Nanobody design against a PemK/MazF family toxin

The target is a type II toxin-antitoxin system PemK/MazF family toxin from Euryarchaeota.

Target sequence: MPMGRYVSGDVVLASVRIGGTGEWKVRPAVVVTAGENGSLLVCPVSSKPPSDTPSVPLSIDDFARGGLDLFQESYVLTAYPFTVRPAGVVAKKGSLLPETVAAIRGAVPAAHQPRERRSRRRR

Starting nanobody, numbered sequentially rather than by an antibody scheme: QVQLQESGGGLVQPGGSLRLSCAASGSISSIYDMGWYRQAPGKQREPVAISSSDGSLKYAEPVKGRFTISRDNAQNKVYLQMNSLKPEDTAVYYCWLFDGRTWHDSWGQGTQVTVSS

Folding the sequences together gives this model.
């Protein structure tokens, strides 16, 4: 996989290892932030609603592009985002509408969000 | 749900070729992403070649130009043609499938490929 051009709101499949067990799984995830070093901050997507953690529901109506094979509600798990390198991305499944991305970003704890990714260039 | 069975592994000399085959149970759907991962001794499992549901093909950098993934939906199979094999290709190779309807992945049991000098 070449160094990809993934952006906030992309929905990807990524290869992850579950805990410390060593079992690999491919999980859908929403890109919350694409860092300048190529690292991607992502929130995993689950088909099961979580019982006691924050989530944002996701349906076909939230996709700007793609997502056509999503036929039931899914849940973006926003409490514990994690970092994926572009090489760990298996496939891109679509991208979300801006308002859905904003809702997801707003639900991610502030400790995981870049303070000012665009730096102070606004001055 | 979908069960996967690999075949075609074995012992081969450097520079040789093998063709891995993976048979899937049930009907193959065009919404499946399918592919091959491998795990060398003492290393983490890594992707090798992916045939995405949209028709695109992706290869890990070390295998580009040497390995070719293909699939035959009518026969419920996916293949990995491995040419110009090197000792570092020695691994257990796993067939993999992602079902876009259920958002689940499935893995085969693995087939050993050994490239010995």

All structures and binding outcomes described here are predicted, and none is measured.

Step 1. K58→L, in the binder's CDR2, ranks far better than the starting design and is carried forward. With lysine here, the nanobody cannot be placed reliably on the target. With leucine it finds a defined position, and the new side chain rests against target G88, V89 and V90. That patch is largely nonpolar, so it probably suits a branched hydrocarbon better than a long side chain ending in a charge.

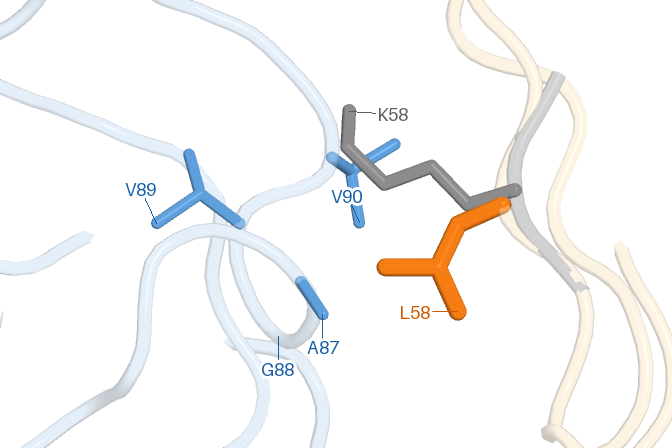
Binder K58→L beside target A87, G88, V89 and V90, with the old binder laid onto the new pose, the old side chain in gray, the new in orange and target residues in blue. Here and below, any dashes link polar atoms that lie close in one sampled model; a bond that most other predictions lack is treated as absent in the text.

Step 2. D105→E, in CDR3, ranks far worse than the best design so far. The aspartate forms a salt bridge with target R27, whereas the glutamate lies against target V26 and hydrogen bonds to its backbone. The binder shifts, and although its F98 gains contact with target V26, the losses include the salt bridge from binder R45 to target E23. Since the charge is unchanged, the extra length is the likely problem. D105 stays.

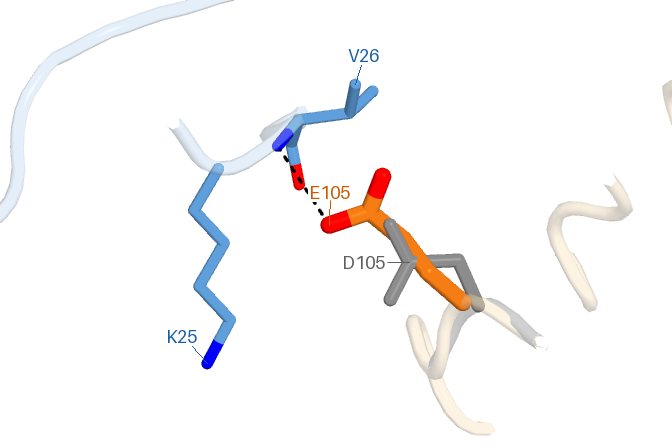
Binder D105→E near target K25 and V26, with the old binder laid onto the new pose.

Step 3. With G100→R + D105→G, both in CDR3, the design ranks far worse and is dropped. Binder G100 only grazes target D69 and L70, while binder D105 pairs with target R27. The variant has no dependable docked position. Removing the acid forfeits that salt bridge, and arginine adds bulk and positive charge near target K93, but either replacement could be responsible.

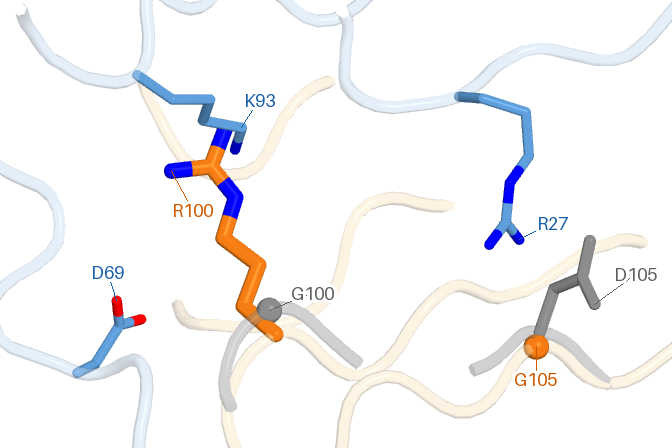
Binder G100→R + D105→G laid onto the earlier design's pose, with target R27, D69 and K93.

Step 4. D33→I + D105→G ranks far worse, and both aspartates are retained. Binder D33, in CDR1, sits against target L13 and forms a salt bridge with target K93. Isoleucine could supply nonpolar contact but cannot pair with a lysine, and glycine at 105 offers nothing to target R27. Losing these charge pairs plausibly explains why the binder's placement becomes uncertain, though their separate shares are unknown.

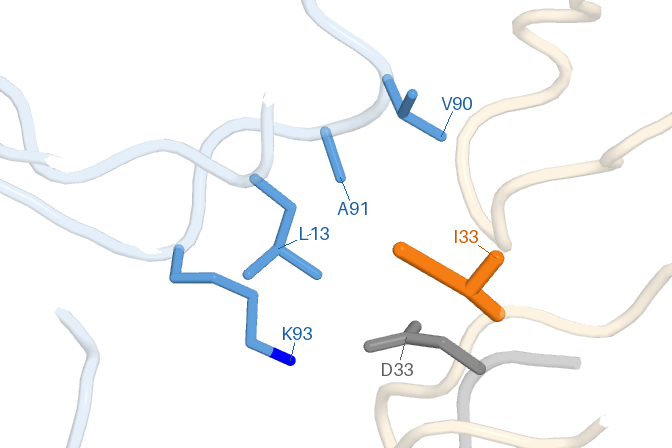
Binder D33→I with target L13, V90, A91 and K93.

Step 5. The CDR3 pair F98→Y + R101→D ranks far worse and is set aside. In the best design so far, binder F98 rests on target P28, and binder R101 lies along target D69 and F71, joining F71 through a main-chain hydrogen bond. No convincing complex emerges for the variant. An aspartate beside target D69 may be repelled, and the tyrosine hydroxyl may fit poorly, but this step cannot separate the effects.

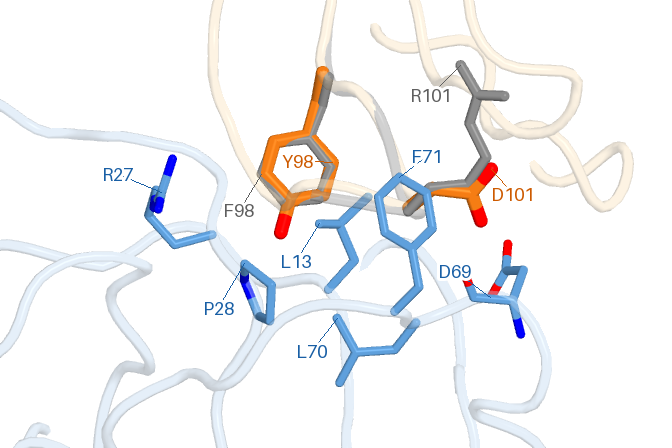
Binder F98→Y + R101→D laid onto the earlier design's pose, with target L13, R27, P28, D69, L70 and F71.

Step 6. S52→T, in CDR2, ranks far worse. The serine hydrogen bonds to target K93, and with threonine the prediction no longer settles on a binding position. Threonine keeps the hydroxyl but adds a methyl group close to the backbone, which may crowd the site or turn the hydroxyl away. There are no new contacts to confirm this. Serine is kept.

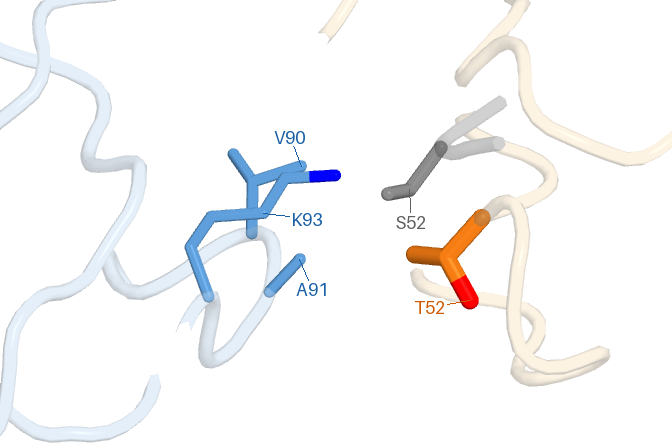
Binder S52→T with target V90, A91 and K93.

Step 7. After L58→Q the design ranks far worse, so leucine remains. Its packing against target G88, V89 and V90 gives way to a complex too uncertain to interpret. Glutamine is uncharged and roughly leucine's size, which suggests that the gain in step 1 depends on a hydrophobic side chain and not merely on removing lysine's charge.

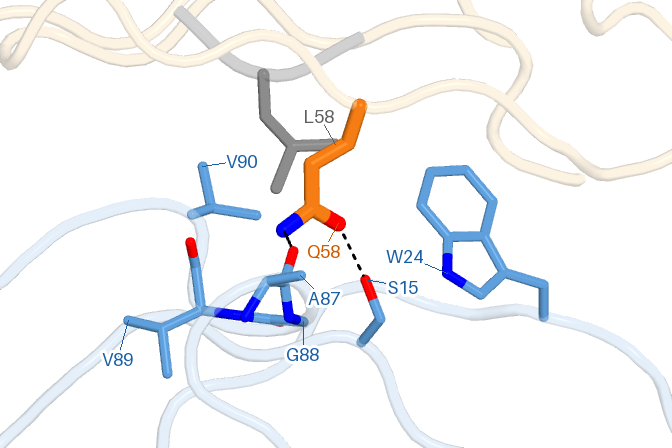
Binder L58→Q with target S15, W24 and A87 through V90.

Step 8. G100→N + H104→S, in CDR3, ranks better and becomes the best design so far. Where glycine only brushes target D69 and L70, binder N100 hydrogen bonds to target K93, and binder S52 and S53 give up their bonds to that lysine. Binder H104 packs against and hydrogen bonds to target S47, which the smaller serine scarcely reaches. Binder Q44 also gains contact with target E23. The new bond to K93 is a plausible source of the gain, but neither replacement is tested alone here.

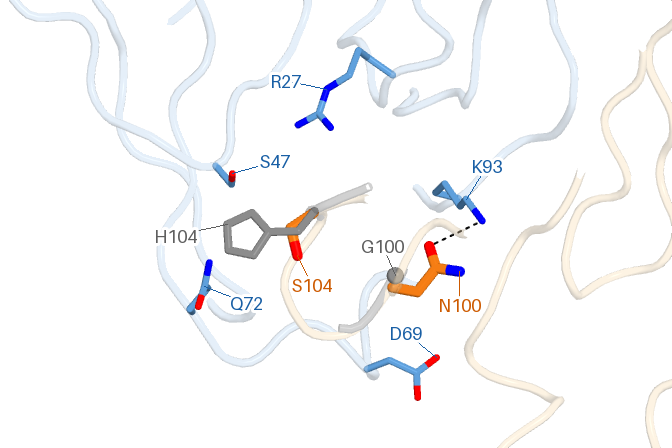
Binder G100→N + H104→S with target R27, S47, D69, Q72 and K93.

Step 9. L58→K, a return to the starting residue, ranks far worse and is not kept. Lysine hydrogen bonds to the backbone of target V89 but loses leucine's packing across target G88 to V90. Despite some new contacts elsewhere, binder Y37 loses its bond to the target V26 backbone and binder P47 leaves target W24. A polar contact appears to be a poor substitute for covering this patch.

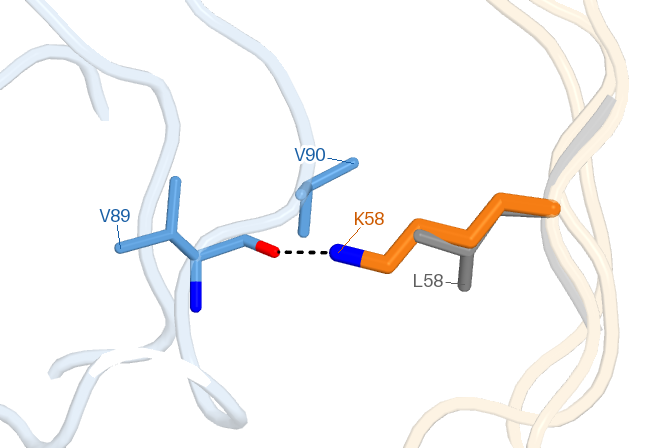
Binder L58→K near target V89 and V90, with the old binder laid onto the new pose.

Step 10. The design carrying R101→I + S104→H ranks far worse and is discarded. Binder R101's packing on target D69 and F71 and its main-chain bond to F71 disappear, leaving isoleucine in faint contact with target Q72. The restored histidine finds no lasting partner, and the whole binder moves. Because H104 is compatible with the earlier pose, suspicion falls on isoleucine, whose branched side chain may disturb the loop, but that is not isolated.

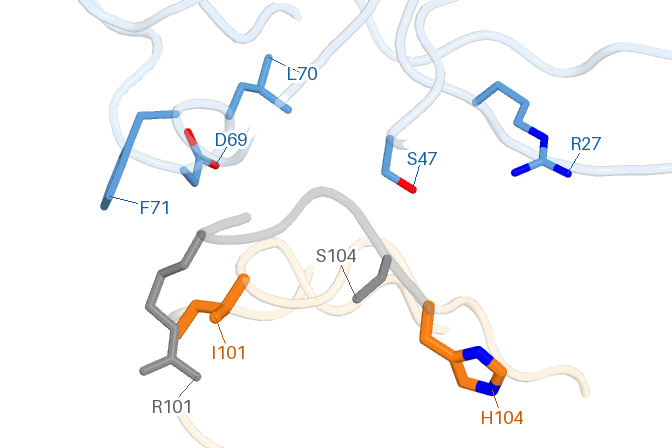
Binder R101→I + S104→H with target R27, S47, D69, L70 and F71.

Step 11. S56→D + L58→A, both in CDR2, ranks worse, and neither is adopted. Binder position 56 only skims target V90 and A91, whether serine or aspartate. Alanine at 58 still meets target V90 but no longer reaches G88 or V89, and binder T102 loses contact with target F71. Reduced hydrophobic coverage fits the other results at 58, although the added charge at 56 may contribute.

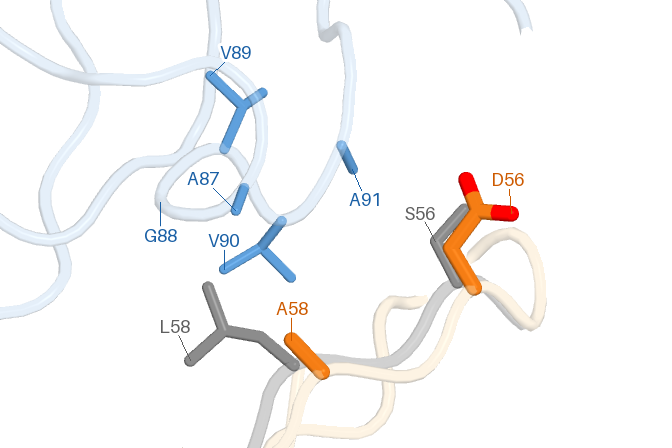
Binder S56→D + L58→A with target A87 through A91.

Step 12. D33→E, in CDR1, ranks far worse. Glutamate preserves both the packing on target L13 and the salt bridge with target K93, but the binder changes position. Its W96 and F98 gain nonpolar contacts, while its framework residues Y37, Q44 and P47 lose interactions with target V26, E23 and W24, respectively. Accommodating the longer acid seems to displace the rest of the interface, so D33 stays.

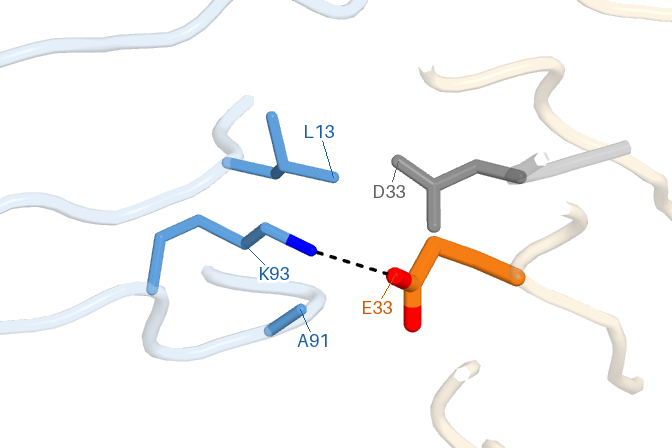
Binder D33→E with target L13, A91 and K93.

Step 13. With D54→N, in CDR2, the design ranks far worse, and the aspartate is kept. Either residue makes only marginal contact with target A91, and the one loss elsewhere is the packing of binder Q44 on target E23. The contacts do not explain so large a drop. Longer-range attraction between the aspartate and nearby target K92 is one possibility.

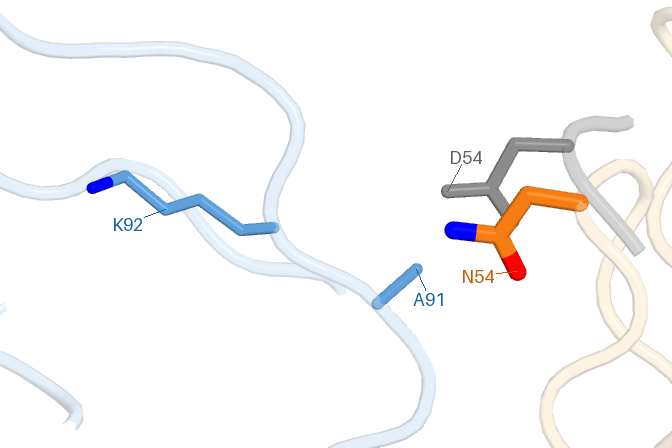
Binder D54→N with target A91 and K92.

Step 14. F98→Y + N100→S ranks far worse and is dropped. Beforehand, binder F98 lies on target P28 and binder N100 bonds to target K93. Afterwards the nanobody has no trustworthy placement. Serine may be too short to reach the lysine, and tyrosine is shared with the variant in step 5, but neither pair establishes which replacement does the damage.

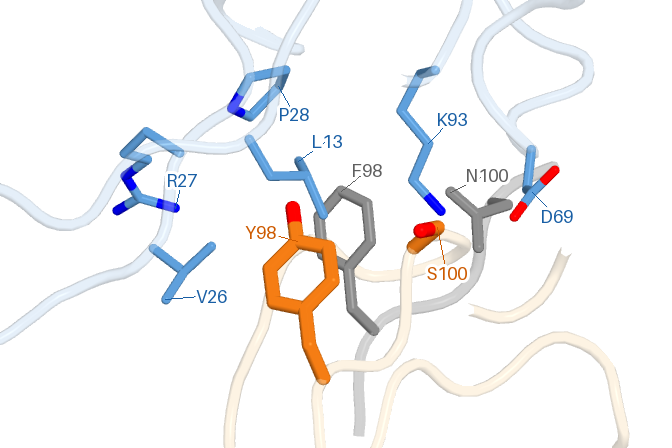
Binder F98→Y + N100→S with target L13, V26, R27, P28, D69 and K93.

Step 15. F98→M, in CDR3, ranks better and is carried forward. Methionine packs against target P28 just as phenylalanine does, and no contacts change elsewhere, so the contacts alone do not account for the gain. A flexible, slimmer hydrophobic side chain may simply fit this space more comfortably than a rigid ring.

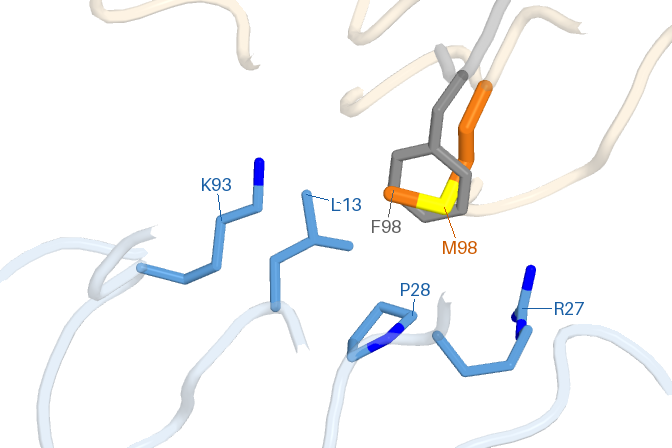
Binder F98→M with target L13, R27, P28 and K93.

Step 16. L57→E, in CDR2, ranks about the same, and the best design so far keeps its leucine. Both side chains have only glancing contact with target V90. Tolerance of such a large chemical change suggests that binder position 57 faces mostly toward solvent, in contrast to its neighbor at 58.

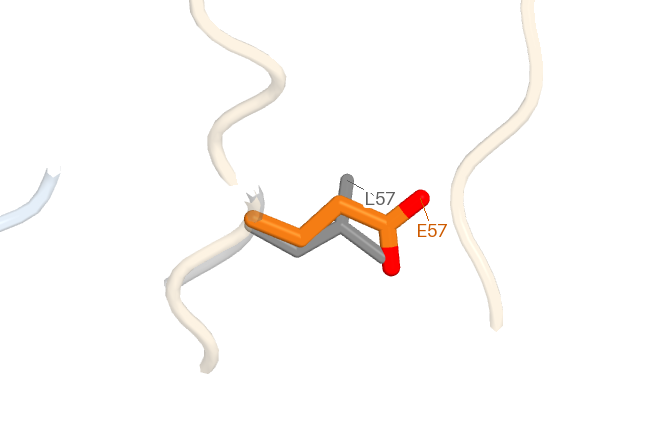
Binder L57→E, with no target residue close enough to be drawn.

Step 17. The CDR3 replacement W103→H ranks far worse, so tryptophan stays. It nestles among the target's V11, P28, V45, L58, F63, L70 and S74. Histidine keeps the backbone hydrogen bond to target R27 and touches target P28, V45, L68 and L70, but misses the rest of the pocket. Binder S52 and S53 regain their bonds to target K93, while binder Y37 comes away from target K25. The smaller, more polar ring probably leaves a hydrophobic cavity underfilled.

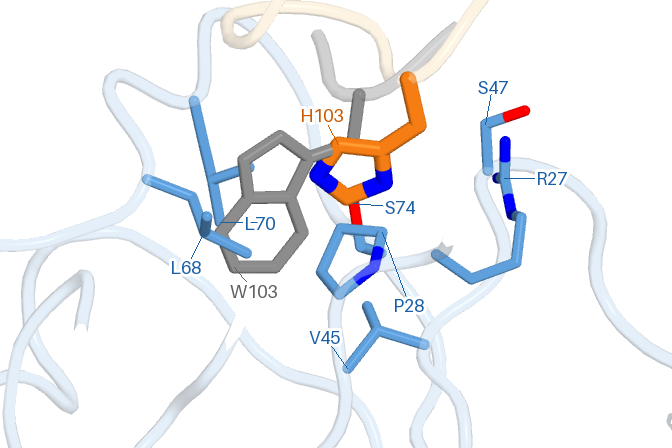
Binder W103→H with target R27, P28, V45, S47, L68, L70 and S74.

Step 18. After N100→L the design ranks worse, and asparagine is retained. Leucine trades the hydrogen bond with target K93 for packing against target D69, an acidic partner poorly matched to a hydrocarbon. Binder S52 bonds to the lysine again without making up the difference. This single replacement supports the idea that the asparagine's polar contact is useful.

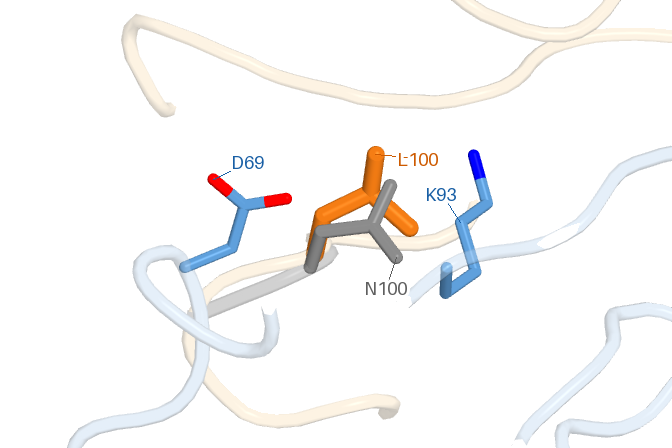
Binder N100→L with target D69 and K93.

Step 19. M98→Y ranks far worse and is not adopted. Methionine sits on target P28, whereas tyrosine lies against target L13 and V26 and hydrogen bonds to the V26 backbone. The binder shifts: its W103 gains target S46, but its D33 leaves target L13 and its Y37 loses both target K25 and its own bond to V26. The long, hydroxyl-tipped ring appears to disrupt the surrounding interface, which would also fit steps 5 and 14.

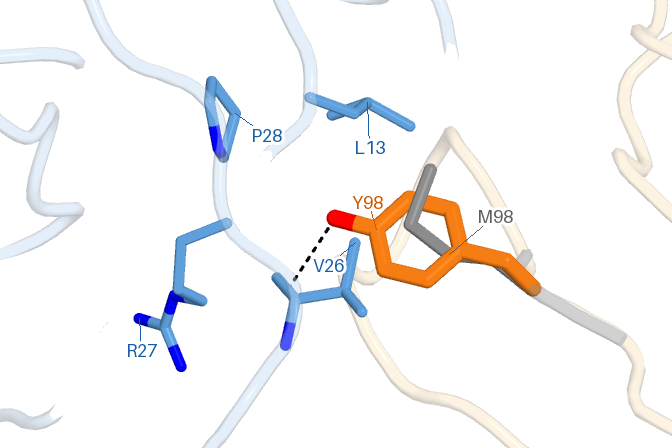
Binder M98→Y near target L13, V26, R27 and P28, with the old binder laid onto the new pose.

The best design overall is the one from step 15, carrying K58→L + F98→M + G100→N + H104→S. It ranks far better than the start, and its interface is predicted with confidence.

Final sequence: QVQLQESGGGLVQPGGSLRLSCAASGSISSIYDMGWYRQAPGKQREPVAISSSDGSLLYAEPVKGRFTISRDNAQNKVYLQMNSLKPEDTAVYYCWLMDNRTWSDSWGQGTQVTVSS

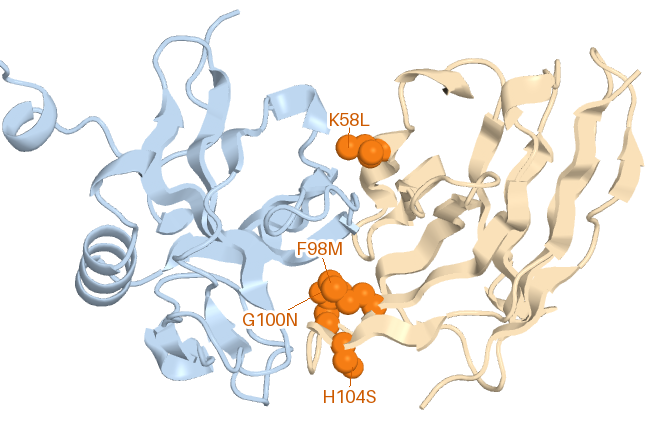
The whole final complex, with the target in pale blue, the binder in pale orange and side chains that differ from the start as orange spheres.

Against this target, the predictions favor hydrophobic anchors of well-matched size. Binder W103 fills the pocket around target P28, V45, F63 and L70, and binder L58 covers the patch at target G88 and V90. At binder position 98, against target P28, methionine is preferred to phenylalanine, and both are preferred to tyrosine.

Around these anchors, they favor short polar side chains facing the target's basic residues: aspartate at binder 33 and asparagine at 100 for target K93, and aspartate at binder 105 for target R27. Binder R101 and T102 lie along the target loop containing F71, though R101 is only replaced in pairs. The framework also takes part, with binder Y37, Q44, R45 and P47 meeting target E23 through V26. Those positions are not varied, but many lower-ranking designs lose contacts there.

The predictions disfavor polar or charged residues at binder 58, and probably small ones too, along with histidine at 103, tyrosine at 98 and leucine at 100. They also caution against assuming that a conservative replacement is safe, since D33→E, D105→E, S52→T and D54→N each rank far worse. Of the binder positions tried, 57 looks the most free to vary without a cost in predicted binding.